A helical minibinder against an Arthrobacter DUF4259 protein

The starting design is a 94-residue minibinder that lays its third and fourth helices against a DUF4259 domain-containing protein from Arthrobacter. Every structure and binding outcome here comes from prediction, not from measurement.

Target sequence: MSIGRVADLEDAFPTLNITRAWGYLPFENDDAMDWLDTLDSGGAEAVREALSNAGAEYVAAPDGSIAIAAAEITSAAQGNPAVDLRDNAASWVAAHGAEIGPEDVELAVQAVTMVTGEDSELAELWDDAEEPEWRESLSDLSERLREALR

Starting binder sequence: SDEEIANMSLEDIMELIEARVESKRLTSRERRLVRGLLNMMYRRFLKAVRKIAKETGKDYDEVLREYKVELYRKMQELVEEQAEQFERHRRARR

Predicted structure:
Amino acid sequence: MSIGRVADLEDAFPTLNITRAWGYLPFENDDAMDWLDTLDSGGAEAVREALSNAGAEYVAAPDGSIAIAAAEITSAAQGNPAVDLRDNAASWVAAHGAEIGPEDVELAVQAVTMVTGEDSELAELWDDAEEPEWRESLSDLSERLREALR
Amino acid sequence: SDEEIANMSLEDIMELIEARVESKRLTSRERRLVRGLLNMMYRRFLKAVRKIAKETGKDYDEVLREYKVELYRKMQELVEEQAEQFERHRRARR
């Protein structure tokens, strides 16, 4: 087996970093839920880190899922929670939401833009799945975030 | 069998995979997600085969035949894993 042959095939399969998802909503995947479980003891810096990881030239699905989850927490901290916000996310917002400021909201808007952009593994997936509600839900999130920037 | 899969066209392999998807008790939304994942894997696989053929100088069809069994196994694993994931979350909601 040649080294070049193995490396090229691994590009086909390793780049498929799709999380174990069961729906298109922000917390309907293992990456978002696992990240949320780690958030419990962290402050706003953990949210900022998650949002910043969507800033890469290419957004792999785990980073995108985590960034979207962090953006929903950011929106909730500004008083605009999603209907499906998880109880532990709501608890974090009650404890730490005041730590979220305008710079974090701007970062969240940028993250949502990147995840819905041309170089996003999640966007590739949901467009292929012909699931327009994914983009619609993120458009709603972006609107809620932008409203908070007043 | 591995030999049977290697001798099948990609179209026939995809029909086997689609039949596997149809055999699962999935909602329409769940099937669309699985098919989206399979489509991504298929496109990336074909890109990898073209790259391997170009870099090694091997014939495209020879490289394709060499890796078709792994494509089939990866797609089959994907369908099984996603079906388990959906079922796990249905049980958790009860």

On the binder's third helix, Leu33, Leu37, Met40 and Met41 cover a nonpolar strip formed by the target's Phe13, Leu16, Ile18, Leu125 and Trp126. Binder Arg32, Arg43 and Arg44 pair with acidic groups alongside it. The fourth helix runs from the target's Arg5, past Phe13, to Trp22. Each step changes the best design so far, the incumbent, and is compared with it.

Against the starting design, E55R is predicted to leave binding about the same. Late in the third helix, Glu55 sits near the target's like-charged Asp8, whereas arginine forms a salt bridge with Asp11. The better charge match earns no place in the incumbent, perhaps because water screens this edge.

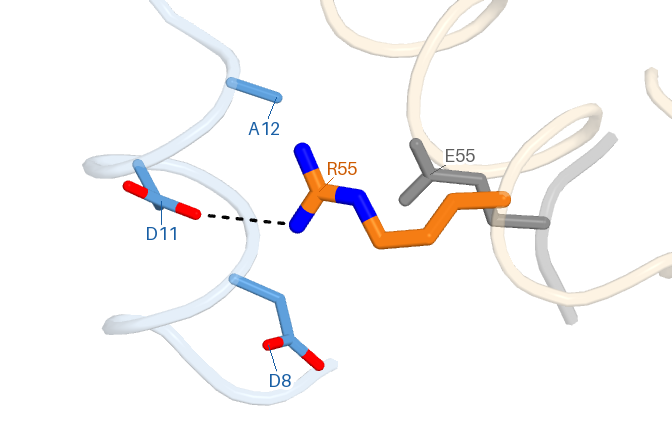
E55R near the target's Asp8 and Asp11, with the old side chain gray, the new one orange and target residues blue. Only one of the repeated predictions is pictured each time, with dashes for its possible hydrogen bonds; the text goes by what most predictions agree on, which may be fewer bonds.

The predicted effect of R44S on binding is strongly unfavorable. From the third helix, Arg44 packs on the target's Ala12, hydrogen bonds to Tyr58 and pairs with Glu121 and Glu124. Serine keeps no stable contact, presumably lacking both the reach and the charge.

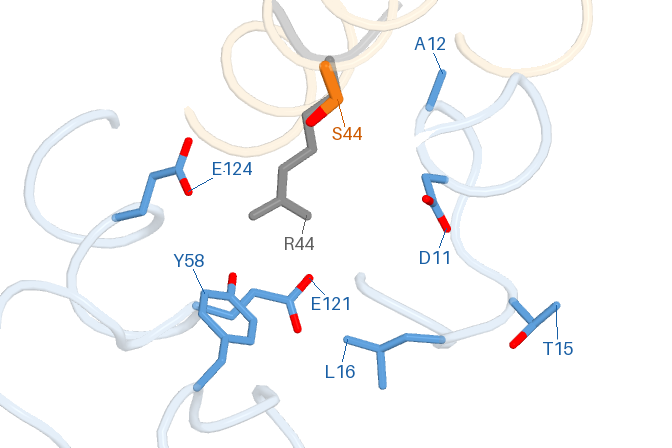
R44S with the target's Ala12, Tyr58, Glu121 and Glu124.

For F86Y/H89R, the prediction is a loss of affinity. Both fourth-helix positions stay on the target's Trp22, while tyrosine adds a hydrogen bond to the Ala21 backbone and arginine a salt bridge to Asp30. However, binder Gln82 loses its bond to Ala21 and Gln85 leaves Trp22, so the new contacts may come at the expense of old ones.

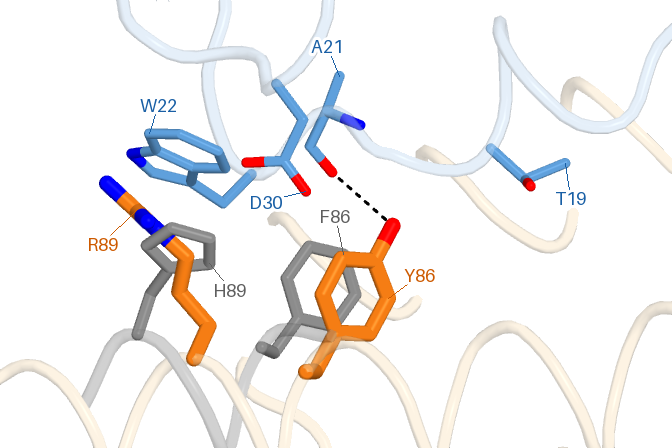
F86Y/H89R beside the target's Ala21, Trp22 and Asp30.

R44Y/K58M/L78I is expected to make a poorer binder. Tyr44 packs on the target's Leu16 and hydrogen bonds to Glu124, but cannot replace the arginine's salt bridges, a likely cost. Methionine removes the binder's loop lysine from near the target's Arg5, and neither it nor Ile78 makes lasting contact.

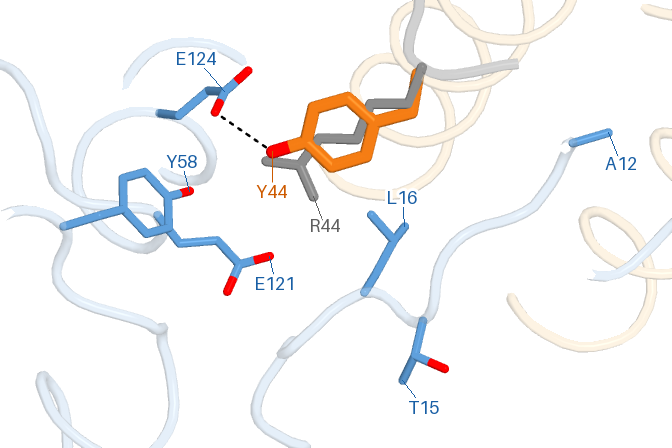
R44Y among the target's Leu16, Tyr58, Glu121 and Glu124.

R29L has a favorable predicted effect on binding and gives a new incumbent. Early in the third helix, Arg29 lies against the target's Tyr24 and Glu131 without forming a salt bridge. Leucine keeps that packing and adds Trp126, which suggests that this aromatic corner suits a compact hydrocarbon better than a charged group.

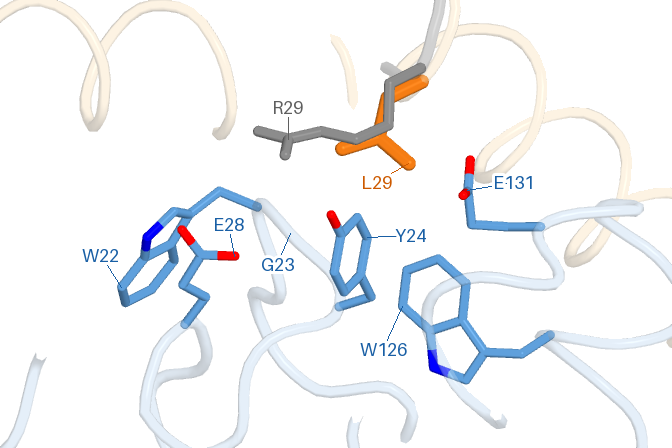
R29L next to the target's Tyr24, Trp126 and Glu131.

With R32K/Q85Y, the modelled outcome is a gain of affinity, and both changes are carried forward. Lys32 preserves the salt bridge to the target's Glu131 and also packs against it. Where Gln85 meets only Arg20 and Ala21, tyrosine spreads onto Trp22 and Asp30, hydrogen bonding to Asp30 and the Arg20 backbone. That broader fit is a plausible cause, but the changes are not separated.

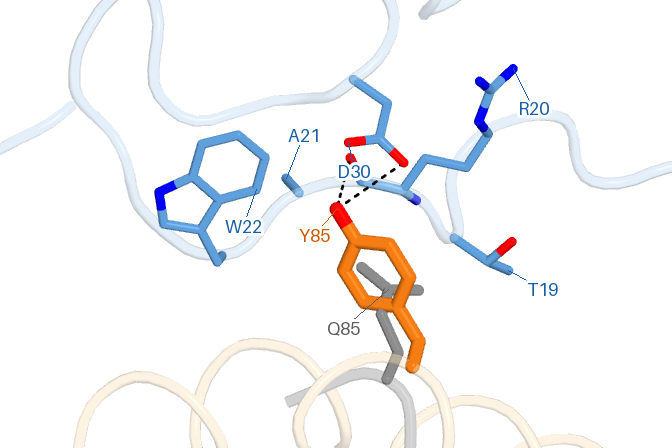
Q85Y with the target's Arg20, Ala21, Trp22 and Asp30.

Against the incumbent, L37Q/E55R is predicted to leave binding essentially unchanged, and is not kept. Gln37 holds the target's Leu125 but lets go of Ile18, while Arg55 now pairs with Asp8. Either the effects offset each other or both are small.

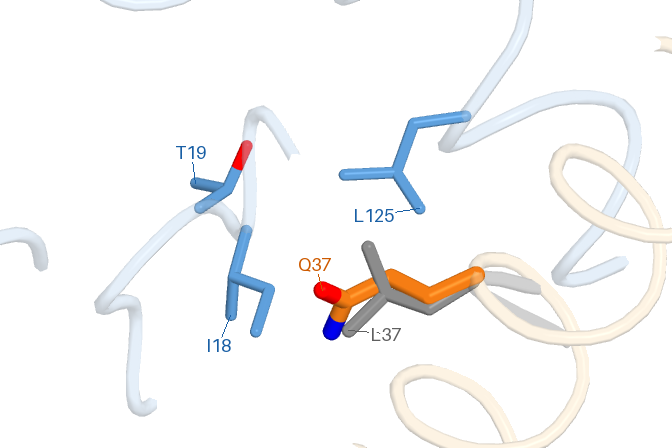
L37Q near the target's Ile18 and Leu125.

The computed effect of I52T is neutral, so isoleucine stays. Ile52 packs on the target's Val6, Ala7, Asp11 and Ala12, and the smaller threonine makes no consistent contact. This peripheral packing apparently contributes little.

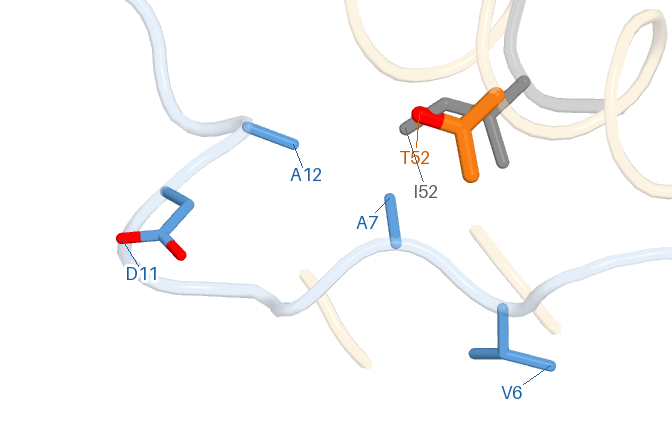
I52T beside the target's Val6, Ala7, Asp11 and Ala12.

For R44K/K74R/R93Q, affinity is predicted to fall. Lys44 reproduces the arginine's contacts with the target's Leu16, Tyr58, Glu121 and Glu124. On the fourth helix, Arg74 rests on Phe13 as lysine did, and Gln93 gives up only a glancing touch on Trp22. The contacts do not explain the loss.

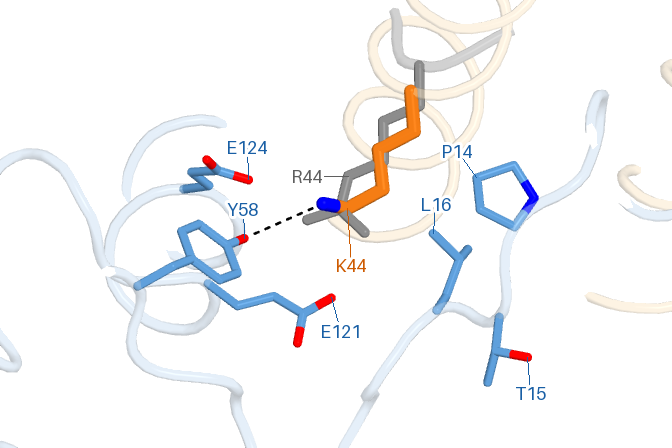
R44K with the target's Leu16, Tyr58, Glu121 and Glu124.

G36F/E66Y is expected to make a far poorer binder, and the complex can no longer be modelled with confidence. Binder Gly36 lies just off the target's Leu125, Asp128 and Ala129, while Glu66 only grazes Ile3. A phenyl ring may not fit where the third helix approaches so closely, though without a reliable structure this is conjecture.

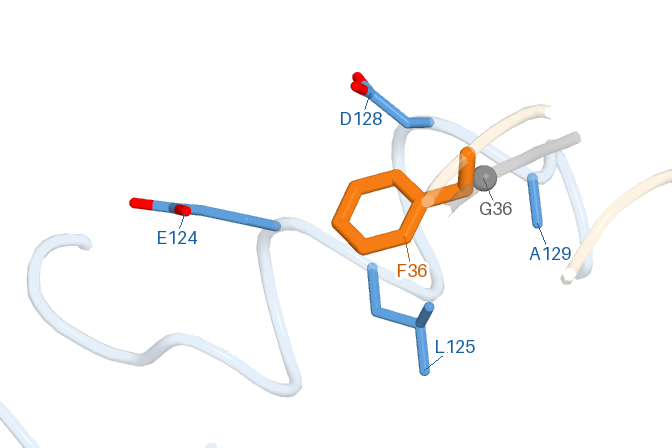
G36F and the target's Leu125, Asp128 and Ala129.

K32R/N39R/Y85Q is neutral for predicted binding and is set aside. Arg32 keeps the bridge to the target's Glu131, and Arg39 adds one to Glu130 while holding Asp128 as asparagine did. Gln85 retains only packing on Arg20, but binder His89 picks up Asp30. These new polar contacts may compensate for undoing the earlier pair of changes.

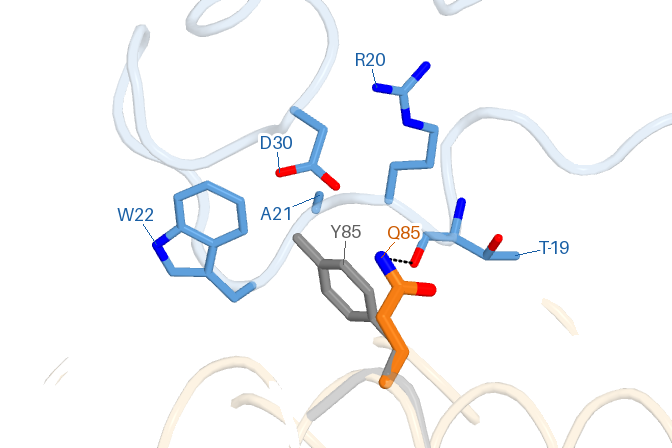
Y85Q near the target's Arg20, Trp22 and Asp30.

For L37Y/M40F, the prediction is a large loss of affinity. In the middle of the interface, Tyr37 adds the target's Thr19, and Phe40 leaves Ile18 for Glu121 and Asp128. Further along, binder Leu29 comes off Tyr24 and Trp126, as though the rings were levering the helix out of position.

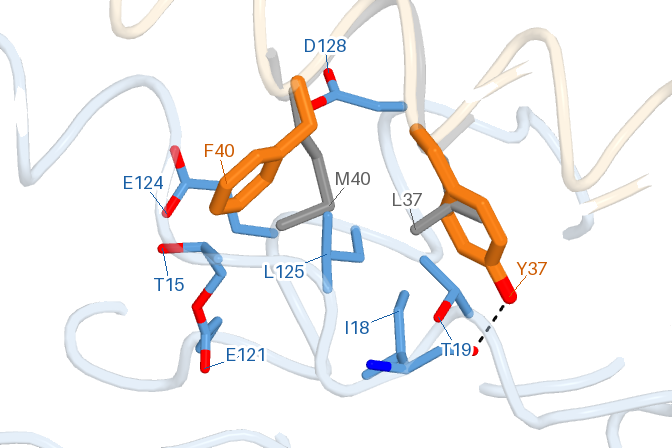
L37Y/M40F with the target's Ile18, Thr19, Glu121, Leu125 and Asp128.

Against the incumbent, Y85V/H89F is predicted to bind about equally well, and is not adopted. Val85 trades the tyrosine's contacts for packing on the target's Ile18, while Phe89 extends from Trp22 to Arg20 and Asp30. A ring one helical turn away seems able to cover much of the same surface.

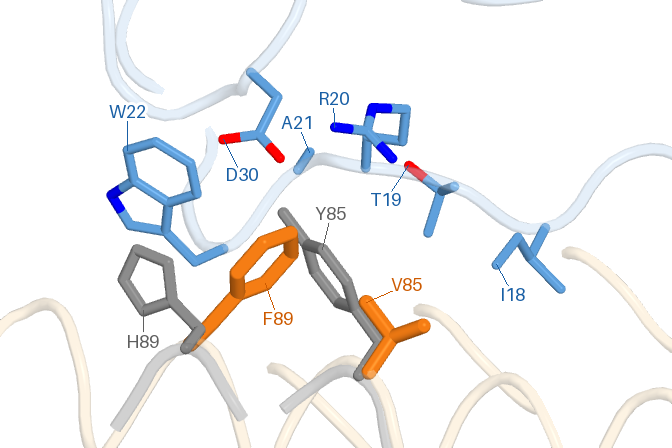
Y85V/H89F beside the target's Ile18, Arg20, Trp22 and Asp30.

The modelled effect of L33I is neutral, and leucine remains. Either side chain packs on the target's Trp22 and Trp126, so the exact branching appears to matter little here.

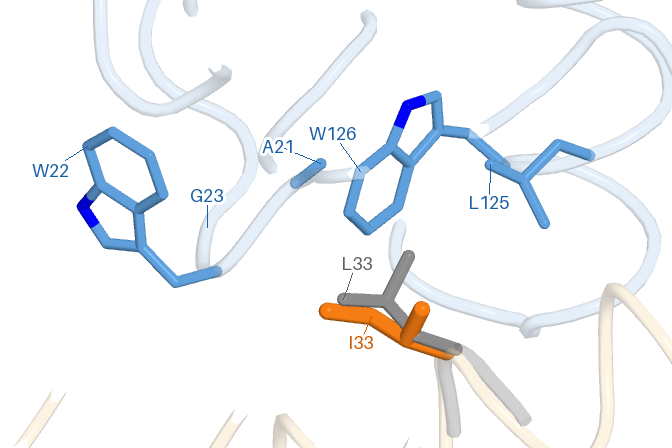
L33I next to the target's Trp22 and Trp126.

With M40P/F45Y/E70W, the expected outcome is a loss of affinity. Tyr45 and Trp70 keep their predecessors' partners around the target's Phe13, although binder Leu71 and Lys74 lose that ring. Pro40 gives up Ile18 and Leu125 and may also distort the third helix, making it a likely but unproven culprit.

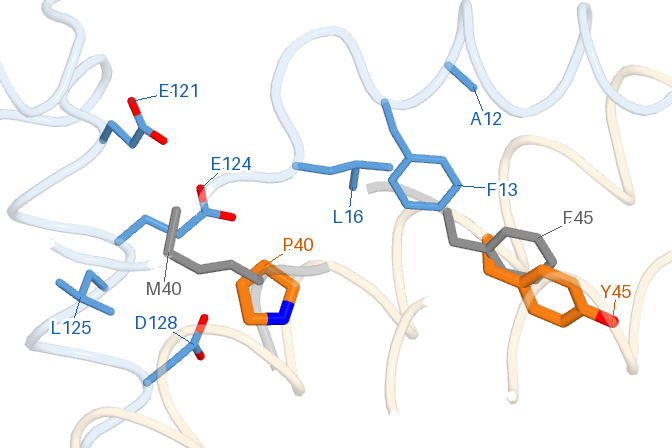
M40P/F45Y with the target's Phe13, Glu124, Leu125 and Asp128.

K32I/M40Y/R93Q is predicted to leave a much poorer binder. Ile32 forfeits the salt bridge to the target's Glu131, Tyr40 hydrogen bonds to Glu121 but leaves Ile18, and Gln93 again loses touch with Trp22. Binder Leu29 is also dislodged, echoing the earlier aromatic at position 40, though the missing charge could contribute too.

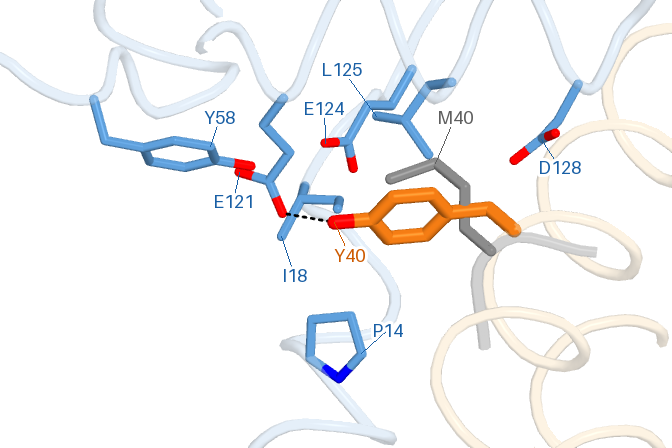
M40Y among the target's Ile18, Glu121, Leu125 and Asp128.

The predicted effect of G36A/K74R/F86Y is favorable, and it becomes the incumbent. Where glycine scarcely reaches, Ala36 packs on the target's Leu125, Asp128 and Ala129, and alanine also suits a helix better. Arg74 adds a hydrogen bond to the Phe13 backbone, and Tyr86 bonds to the Ala21 backbone while settling on Trp22. Both of these appeared earlier in losing combinations, so context may matter, and no single change can take the credit.

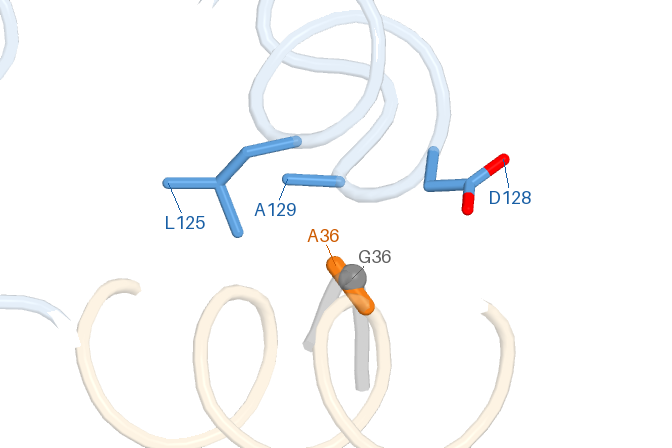
G36A against the target's Leu125, Asp128 and Ala129.

The best design overall therefore carries R29L/R32K/G36A/K74R/Q85Y/F86Y. It is predicted to bind far better than the start, with a confidently modelled interface.

Final binder sequence: SDEEIANMSLEDIMELIEARVESKRLTSLERKLVRALLNMMYRRFLKAVRKIAKETGKDYDEVLREYKVELYRRMQELVEEQAEYYERHRRARR

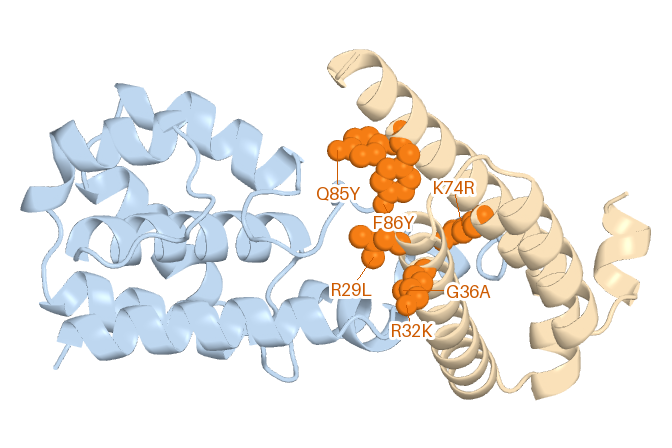
The final complex, with the target pale blue, the binder pale orange and side chains that differ from the start as orange spheres.

For this target, the predictions favor a close-fitting, largely aliphatic third helix flanked by positive charge. That means leucine at binder position 29 and leucine or isoleucine at 33 against the target's Trp126, a small residue such as alanine at 36, and Leu37 and flexible Met40 over Leu125. Arginine at 44, facing the target's Glu124, has the clearest support, and the best design also keeps Arg43 and a basic residue at 32 for the neighboring acids.

Elsewhere, the favored design surrounds the target's Phe13 with binder Met41, Phe45, Leu71 and Arg74, and covers the loop from Arg20 to Trp22 with aromatics that can hydrogen bond, Tyr85 and Tyr86. Binder positions 52 and 55 appear to offer little. The predictions argue against shortening Arg44 and, from combined changes only, against rings at 36, 37 or 40, proline at 40 and removing the charge at 32.